Designing an antibody against an archaeal thiamine-binding domain protein

The target is a thiamine-binding protein domain-containing protein from the TACK group of archaea, and the sequence used may be just one domain of it. The binder is an antibody Fv, made of a heavy and a light variable domain.

Target sequence: MVHAEISIYPMGTQSTSASFYIAKSIEAIRGLEGVRHEITPMGTLLEARTLGEIFEAADMMCEAVHNLGVGRVEVVLKVDSRRDKAQSMDDKMGSVKKHLGQDI

Starting antibody: VH: EVQLVESGGGLVQPGGSLRLSCAASGFTDPHQPLHWVRQAPGKGLEWVASIRLLVQSTSYADSVKGRFTISADTSKNTAYLQMNSLRAEDTAVYYCARSGHYLDSDGFLVSFFKYWGQGTLVTVSS VL: DIQMTQSPSSLSASVGDRVTITCRASQSIYDYLAWYQQKPGKAPKLLIYSASNLQSGVPSRFSGSRSGTDFTLTISSLQPEDFATYYCQQLYTGRRPWTFGQGTKVEIK

The predicted pose of the binder on its target:
């Protein structure tokens, strides 16, 4: 399992508060498959099975801020990749029953 | 009721262009991803492209990168596939599909293609 | 890319038979596999999601299972409406493209 904390700092923005850009970055990964997130006072926690999924989420969050017209974004990403239990997380997850998805 | 309706298929010469449309109705969440899947005559299914509508995030199969562009107009609930530099091997029925969202055993979202249109035929003939 | 090897390519069966179709993934996809049914001239229809979960409105004679990278679709008692082509698809989000198996055509014996 891979855990990360991401902090996004939009640079040179007008009177719009940073919270607007941060909210849009989180919205960009809402419904993203294979990545779970939680907002904290200091940033956003991310959880996924692979490093690649964490980096995809971070890229999408940063791109969402750029797409609002922000020319410069600073990102701090702290990543904890844990593979010392890889066999418990690999093909043997299948004993747990799946939940039905939400059709919203 | 959820419906997807493709249009814009037809006969085109190699090197030509077509634009496919997928009109969606009955969906309550415009953030669910939309996909194009194709099936050549007598062949299996091949994923072509996907878009996450909220952020306009796109992905493409290697066979179509640089030639095809997926886009969407969320105000019209319509997705598009612009197909350029068409080749004979692009001849297929093109399906529009849309994900349903489910939770796996660890609580991660997983998508699979729950909703399908009836397809539109593209024929690329020299 | 993740390859999905589906077998058999075709089979002949009678109404009432038990039918088994398999897909093998070239690497771990966990349970991110779907099964689809497709009839001639029609769009695919989702049967099974997350390897083993029955989609709403699908008859209980359909079931799915996983053992490692091997996935199985079973029809316990084949009905006349089940003569179709069946596809698996891997949907592991970190592993694009989301590839399909080549299909299994189920025909009347």
């Amino acid at each position: 399992m891979v855990h990360a904390e991401i902090s996004i700092y939009p640079m040179g923005t007008q009177s719009t508060s940073a919270s607007f850009y941060i909210a849009k970055s989180i919205e960009a990964i809402r419904g993203l498959e294979g990545v779970r997130h939680e907002i904290t006072p200091m940033g956003t926690l991310l959880e996924a099975r692979t490093l690649g999924e964490i980096f995809e989420a971070a890229d999408m969050m940063c791109e969402a801020v750029h797409n609002l017209g922000v020319g410069r974004v600073e990102v701090v990403l702290k990543v904890d990749s844990r593979r010392d239990k890889a066999q418990s997380m690999d093909d043997k997850m299948g004993s747990v029953k799946k939940h039905l998805g939400q059709d919203i | 009721e959820v419906q997807l309706v493709e249009s814009g298929g037809g006969l085109v010469q190699p090197g030509g262009s077509l634009r496919l449309s997928c009109a969606a109705s009955g969906f309550t969440d415009p953030h669910q991803p939309l996909h194009w899947v194709r099936q050549a005559p007598g062949k299996g299914l091949e994923w072509v492209a996907s878009i996450r509508l909220l952020v306009q995030s796109t992905s493409y199969a290697d066979s179509v990168k640089g030639r095809f562009t997926i886009s969407a107009d969320t105000s019209k609930n319509t997705a598009y596939l612009q197909m350029n530099s068409l080749r004979a091997e692009d001849t297929a029925v093109y399906y529009c599909a849309r994900s349903g969202h489910y939770l796996d055993s660890d609580g991660f979202l997983v998508s699979f293609f729950k909703y399908w249109g009836q397809g539109t035929l593209v024929t690329v003939s020299s | 890319d993740i390859q999905m090897t589906q077998s058999p390519s075709s089979l002949s069966a009678s109404v009432g038979d038990r039918v088994t179709i398999t897909c093998r993934a070239s690497q771990s996809i966990y349970d991110y596999l779907a099964w689809y049914q497709q009839k001639p001239g029609k769009a695919p229809k989702l049967l099974i999601y997350s390897a083993s979960n029955l989609q709403s409105g699908v008859p209980s004679r359909f079931s799915g299972s996983r053992s490692g990278t091997d996935f199985t679709l079973t029809i316990s008692s084949l009905q006349p409406e089940d003569f179709a082509t069946y596809y698996c698809q891997q949907l592991y989000t970190g592993r694009r493209p989301w590839t399909f198996g080549q299909g299994t055509k189920v025909e009347i014996k």

The site takes in a helix and loop running from E27 to V35, strand residues M1, R36, E47 and A48, the loop at R49 and T50, and a helical face from G52 to N67. Antibody residues are always marked heavy or light and are numbered sequentially along each chain; unmarked residues belong to the target.

All structures and binding outcomes here are computer predictions, not measurements. Each variant is built on the best design so far, called the parent sequence, and compared with it.

1. Problem: What does heavy P33R do in CDR-H1? Solution: The predicted effect is positive, and this variant becomes the parent sequence. The proline only grazes the target's E33, whereas the arginine lies against it and forms a salt bridge. Heavy R52 also gains a hydrogen bond to the backbone of R30. Pairing a long, positive side chain with the loop's glutamate probably accounts for the gain.

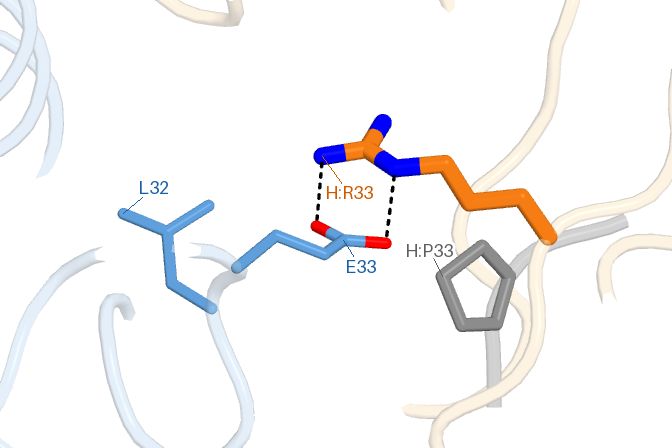
Heavy P33R beside target L32 and E33, with the old side chain in gray, the new one in orange and target residues in blue. Here and below, any dashes link polar atoms that lie close in one sampled model; the text follows the consensus of the predictions, so the two can differ.

2. Problem: How does heavy R52E+S111Y, spanning CDR-H2 and CDR-H3, fare? Solution: It is predicted to destabilize the complex severely, so the parent sequence stays. In the parent, heavy R52 hydrogen-bonds to the backbone of A28 and R30, and heavy S111 to E33. The variant has no reliable modelled pose. Glutamate cannot donate hydrogen bonds as arginine does, and tyrosine may crowd E33, but the two effects cannot be separated.

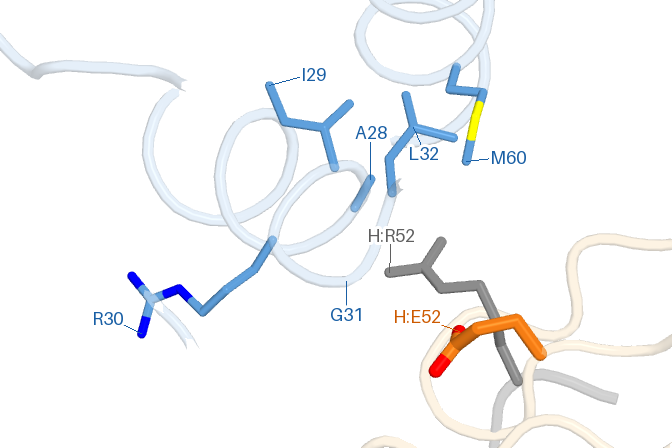
Heavy R52E with target A28 through L32 and M60.

3. Problem: What happens with heavy D106S in CDR-H3? Solution: The variant is predicted to bind more weakly and is dropped. Both residues make a backbone hydrogen bond to R36. The aspartate, however, rests against R49 and forms a salt bridge with it, while the serine offers R49 only a hydrogen bond. The lost charge pairing is the likely cost.

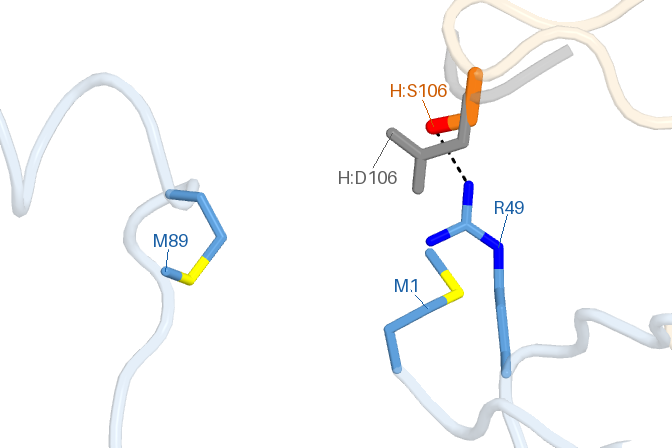
Heavy D106S with target M1, R49 and M89.

4. Problem: What comes of heavy R52Q+F108G with light Y30F? Solution: The combination is computed to be highly unfavorable and is set aside. In the parent, heavy F108 in CDR-H3 nestles among M1, G34, V35, R36, E47, A48 and R49. Heavy R52 bonds to the target's backbone, and light Y30 in CDR-L1 touches T50. Glycine would leave the phenyl ring's space empty, a plausible cause, but with three changes and no dependable pose, the blame is uncertain.

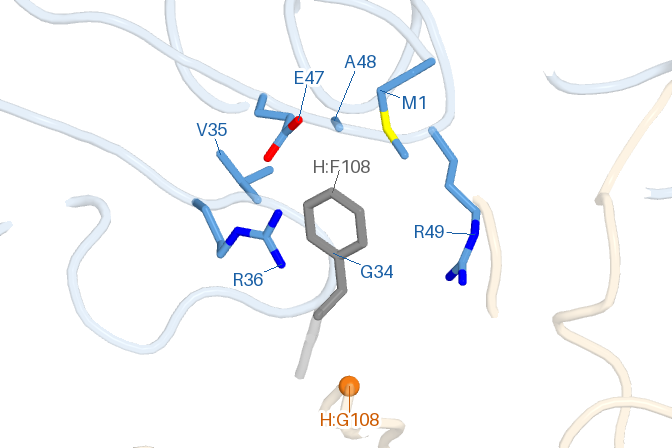
Heavy F108G, laid onto the parent's pose, with target M1, G34 through R36 and E47 through R49.

5. Problem: Does light T93S in CDR-L3 make a difference? Solution: Predicted binding is essentially unchanged, and the parent sequence is retained. Serine keeps the threonine's hydrogen bond to E53, leans on E33 and adds a hydrogen bond to that residue's backbone. These extra contacts bring no clear benefit, and the threonine's methyl group appears dispensable.

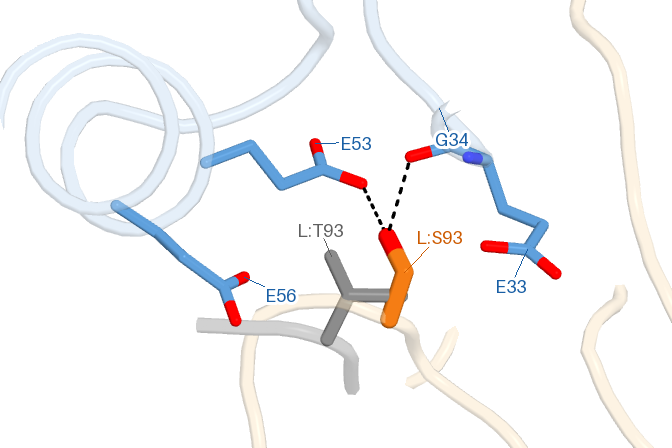
Light T93S with target E33, G34, E53 and E56.

6. Problem: What is the effect of heavy F108I+L109A, at neighboring CDR-H3 positions? Solution: The predicted effect is strongly negative, and neither change is kept. Next to the broad contact made by heavy F108, the parent's heavy L109 sits against G31 and pairs backbone to backbone with G34. The variant cannot be placed with confidence. Both replacements are still hydrophobic, which suggests that size or shape matters at one or both positions.

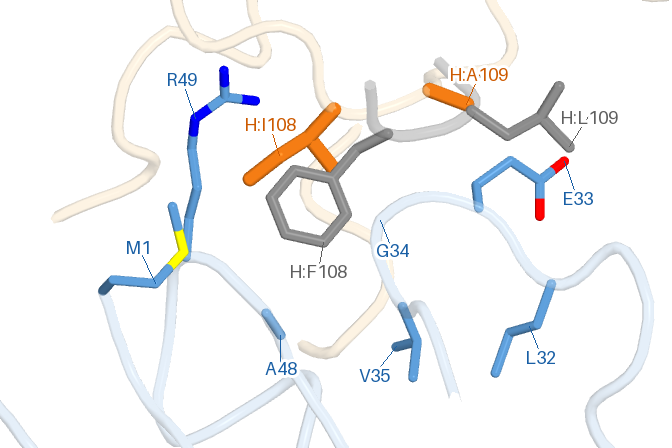
Heavy F108I+L109A, laid onto the parent's pose, with target M1, L32 through V35, A48 and R49.

7. Problem: How does the CDR-H2 pair heavy R52Y+S57R perform? Solution: It is predicted to stabilize the complex, and both changes enter the parent sequence. Where heavy R52 bonds to the backbone of A28 and R30, the tyrosine bonds to that of A28 and G31 and lays its ring against A28, G31 and M60. Heavy S57 has no lasting contact, but the arginine reaches M60 and forms salt bridges with E56 and D59, a natural match for this acidic helix. The pose shifts, bringing light Y92 against R49, while heavy D106 stops packing on R49. Either change could contribute to the gain.

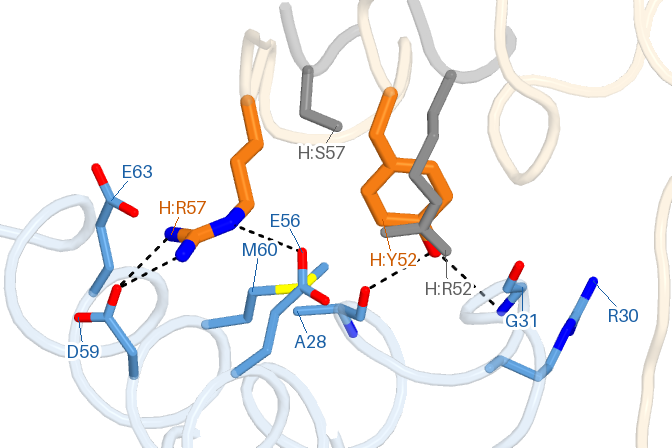
Heavy R52Y+S57R with target A28, R30, G31, E56, D59, M60 and E63.

8. Problem: What does light R96S do in CDR-L3? Solution: The computed effect is neutral, so the parent sequence stands. The arginine's salt bridge with E56 disappears, serine finds no steady partner, and light Y92 loses its contact with R49. This bridge seems to add little, perhaps because heavy R57 also pairs with E56.

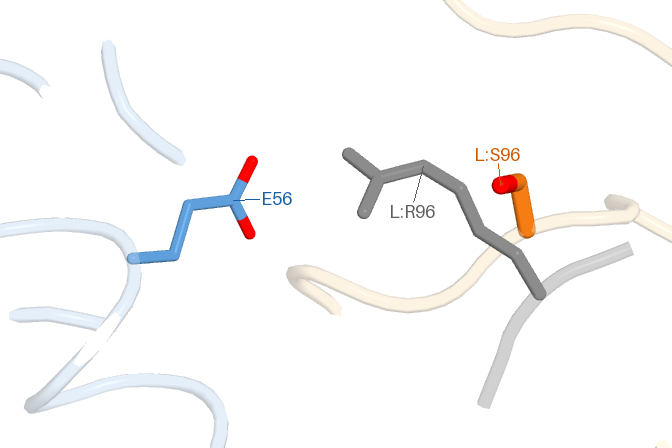
Light R96S with target E56.

9. Problem: And light R96K, at the same position? Solution: The variant is predicted to bind about as tightly as the parent and is not adopted. Lysine preserves the salt bridge with E56, although the pose moves. With arginine, lysine and serine all performing alike, this position looks tolerant.

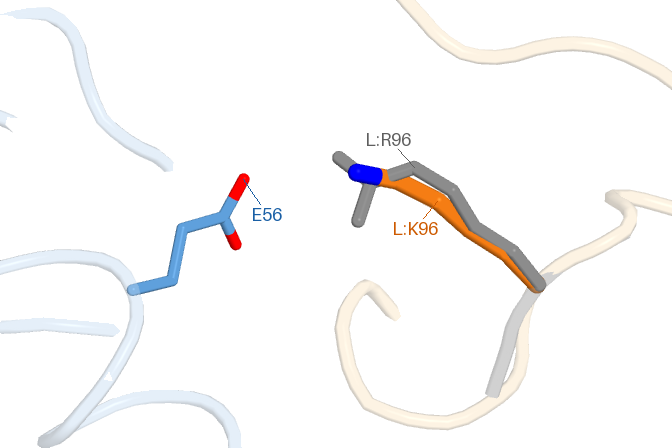
Light R96K with target E56, the old binder laid onto the new pose.

10. Problem: What follows from heavy S111K in CDR-H3? Solution: The change is computed to be unfavorable and is discarded. Lysine still lies against E33, but trades the serine's hydrogen bond to it for one to the backbone of G31. Meanwhile, heavy Y52 loses its own bond to G31, and light Y92 leaves R49. The longer side chain may fit poorly in a spot that suits a small hydroxyl group.

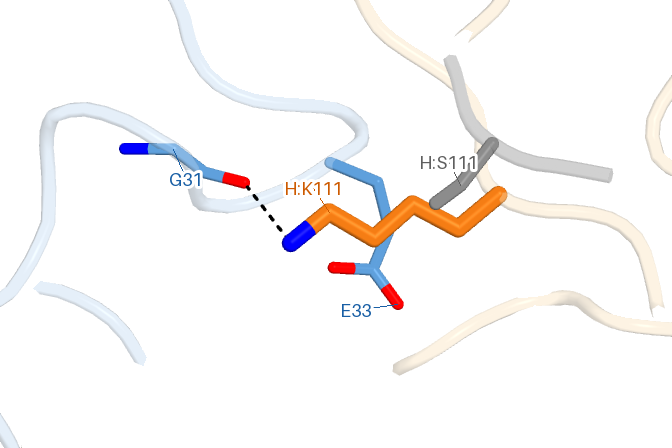
Heavy S111K with target G31 and E33.

11. Problem: What if heavy Y52R restores the original residue in CDR-H2? Solution: The variant is predicted to bind far more weakly, so the tyrosine stays. Arginine returns to the backbone of A28 and R30 but does not reproduce the ring's packing on A28, G31 and M60. A hydrogen bond from heavy H31 to R30 also goes, as does the contact of light Y92 with R49. This single change isolates the tyrosine's value with heavy R57 present, which probably comes from combining packing with backbone hydrogen bonds.

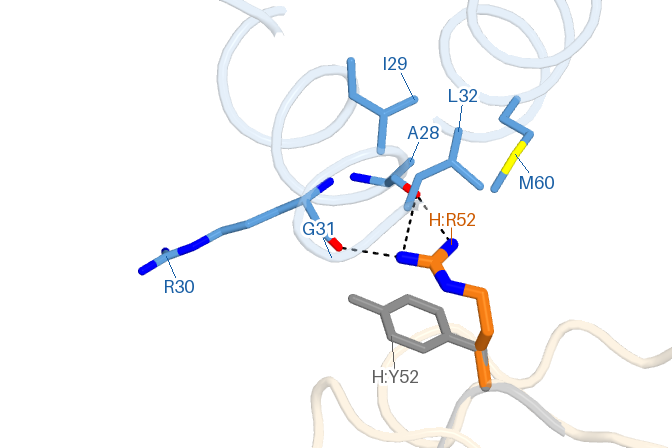
Heavy Y52R with target A28 through L32 and M60, the old binder laid onto the new pose.

12. Problem: How does heavy R33S+D106F, in CDR-H1 and CDR-H3, turn out? Solution: A large destabilization is predicted, and the parent sequence remains. Serine gives up the salt bridge with E33 and makes no stable contact. Phenylalanine keeps the backbone bond to R36 and packs against R49, M89, D90 and M93, but cannot form the aspartate's salt bridge. In the shifted pose, heavy L54, V55 and R57 pick up contacts at E27 or R30, while heavy H31 loses R30 and heavy Y52 loses its bond to A28. The new contacts apparently cannot make up for two lost charge pairs, in line with variants 1 and 3.

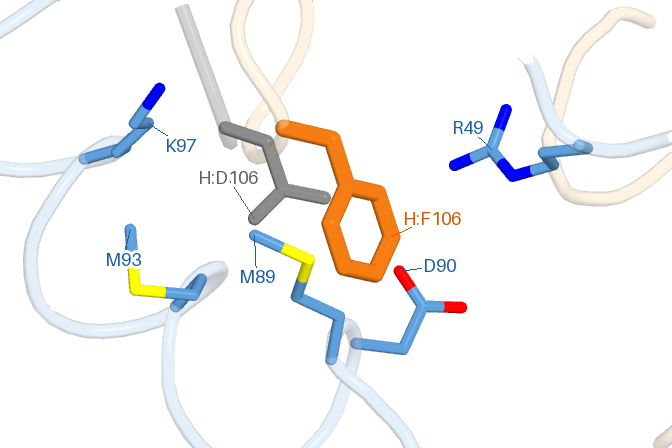
Heavy D106F with target R49, M89, D90, M93 and K97, the old binder laid onto the new pose.

13. Problem: What results from heavy Y52W+D104N+V110F, across CDR-H2 and CDR-H3? Solution: These changes are computed to be very unfavorable together, and none is carried forward. No trustworthy pose emerges, so the explanations are tentative. Tryptophan lacks the hydroxyl that heavy Y52 can offer the target's backbone, and asparagine removes the charge that pairs heavy D104 with R49. Phenylalanine adds bulk where heavy V110 just brushes E33.

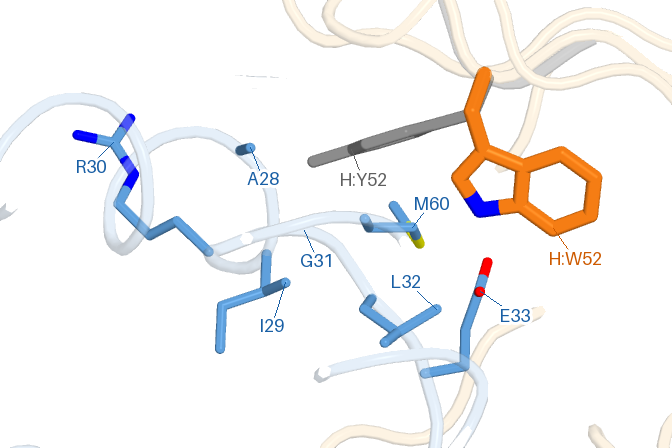
Heavy Y52W, laid onto the parent's pose, with target A28 through E33 and M60.

14. Problem: What does heavy R57E do together with light G94K in CDR-L3? Solution: The predicted effect is negative, leaving the parent sequence in place. The glutamate still touches M60, but the salt bridges with E56 and D59 give way to a negative charge close to E56. The lysine holds no steady contact where glycine skims T50 and E53, and light Y92 comes away from R49. Repulsion is the likelier cause, though it is not tested alone.

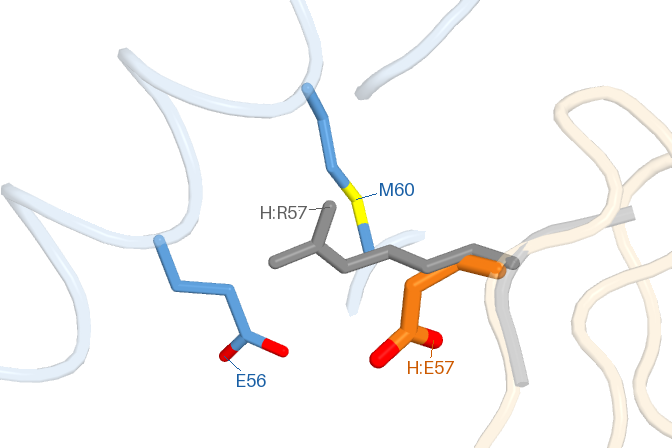
Heavy R57E with target E56 and M60, the old binder laid onto the new pose.

15. Problem: How does heavy S111R in CDR-H3 compare with the parent? Solution: It is predicted to destabilize the complex and is not kept. Arginine packs against E33, forms a salt bridge with it and bonds to the backbone of G31. The serine's hydrogen bond to E33 is gone, along with the contact of light Y92 with R49. As with lysine, a long, positive side chain does worse than serine, so a compact fit may matter more here than charge.

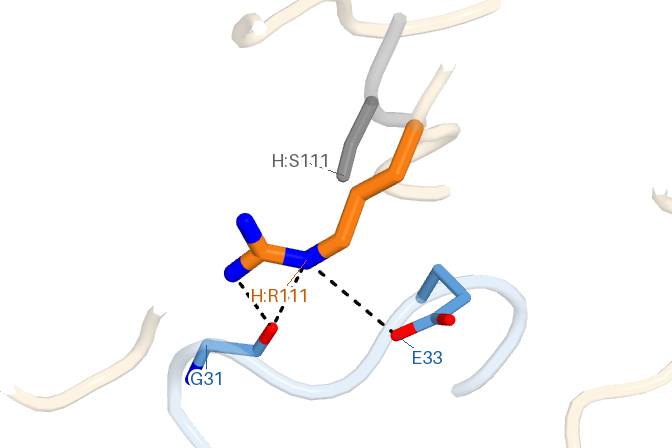
Heavy S111R with target G31 and E33.

16. Problem: What happens when heavy V55I in CDR-H2 joins light Y92F+G94A in CDR-L3? Solution: The variant is predicted to bind much more tightly and becomes the parent sequence. Heavy V55 rests on A28, whereas the isoleucine settles against M60, E63 and A64 and makes a backbone hydrogen bond to N67. Light F92 lies on T50 and E53 instead of the tyrosine's partner R49, and light A94 touches G52, where glycine only skims T50 and E53. Heavy R57 gains packing on E63, while light T93 loses its bond to E53. Closer nonpolar contact along the helix plausibly explains the gain, but no single change can take the credit.

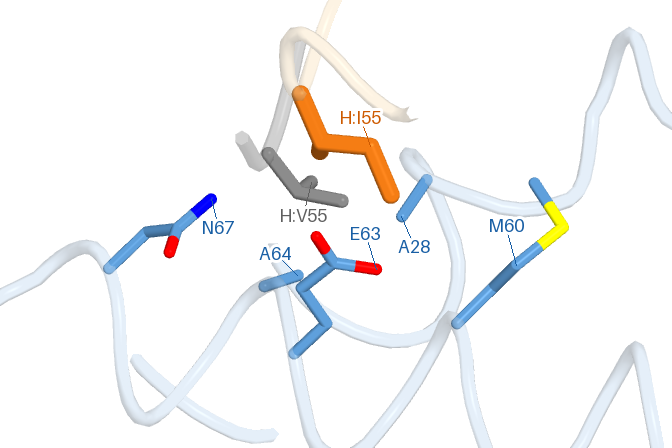
Heavy V55I with target A28, M60, E63, A64 and N67.

17. Problem: What is the effect of heavy S99N in CDR-H3 with light T93S? Solution: The computed outcome is about even, so the parent sequence is unchanged. Heavy S99 has no regular partner, and asparagine merely grazes E33. Light S93 packs on E33, where threonine only brushes L32, E33 and E56. Light F92 loses contact with E53, and light A94 with G52. These small gains and losses may cancel, or may matter little.

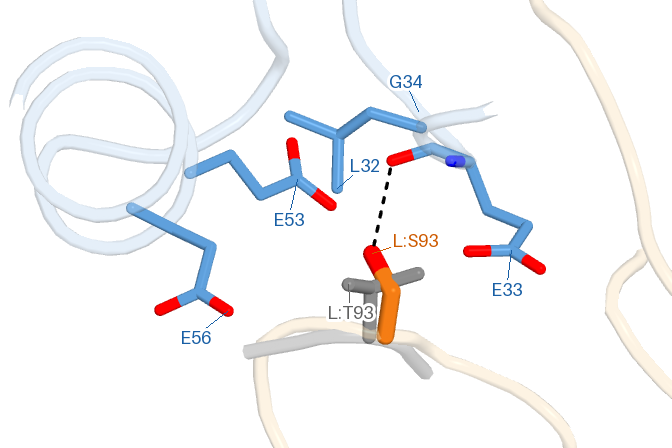
Light T93S with target L32, E33, G34, E53 and E56.

18. Problem: How does heavy H101N+F108E fare alongside light Y30D? Solution: The complex is predicted to be greatly destabilized, and the variant is dropped. In the parent, heavy H101 in CDR-H3 lies against G31, light Y30 against R49, and heavy F108 across the patch around V35 and A48. The variant's pose is too uncertain to read. Replacing three rings with polar or acidic groups probably sacrifices packing, and the glutamate would sit near E47, but the individual costs are unknown.

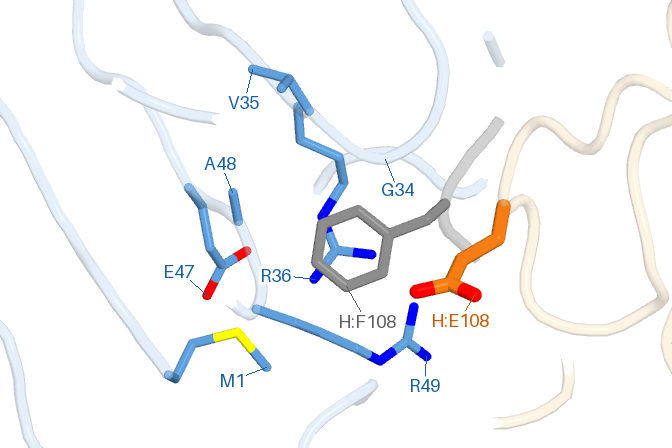
Heavy F108E, laid onto the parent's pose, with target M1, G34 through R36 and E47 through R49.

The best design overall is variant 16, carrying heavy P33R+R52Y+V55I+S57R and light Y92F+G94A. It is predicted to bind far more tightly than the starting antibody, and its interface is modelled with confidence.

Final antibody: VH: EVQLVESGGGLVQPGGSLRLSCAASGFTDPHQRLHWVRQAPGKGLEWVASIYLLIQRTSYADSVKGRFTISADTSKNTAYLQMNSLRAEDTAVYYCARSGHYLDSDGFLVSFFKYWGQGTLVTVSS VL: DIQMTQSPSSLSASVGDRVTITCRASQSIYDYLAWYQQKPGKAPKLLIYSASNLQSGVPSRFSGSRSGTDFTLTISSLQPEDFATYYCQQLFTARRPWTFGQGTKVEIK

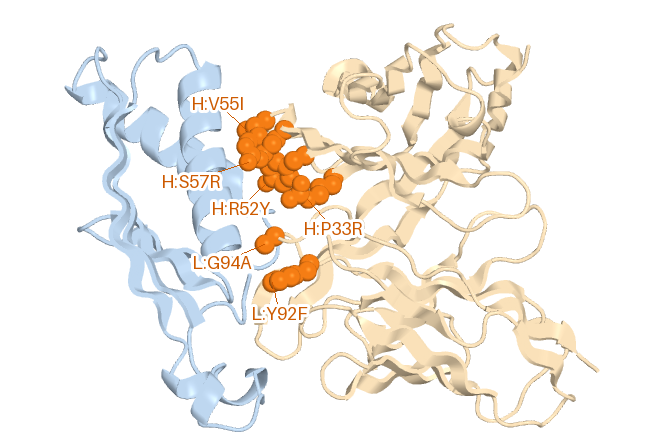
The whole final complex, with the target in pale blue, the binder in pale orange and side chains that differ from the start as orange spheres.

So what does this target want from a binder? Around its A28 to G34 stretch, the predictions favor tyrosine at heavy 52, for packing and backbone hydrogen bonds, and two different partners for E33: arginine at heavy 33 and a small serine at heavy 111. At R49 they favor a negative charge, supplied by heavy D106 and supported by heavy D104. Heavy F108, beside heavy L109, covers the adjoining strands. Every variant replacing that phenylalanine does far worse in the predictions, though each carries other changes too.

Along the acidic helix, the predictions favor arginine at heavy 57, facing E56, D59 and E63, and the nonpolar trio of heavy I55, light F92 and light A94, tested only as a group. Light 93 accepts serine or threonine, and light 96 can do without its charge. The predictions argue against long, positive side chains at heavy 111, removing the charge at heavy 106 and trading away the tyrosine at heavy 52. With less certainty, they also discourage an acid at heavy 57 and a smaller or charged residue at heavy 108.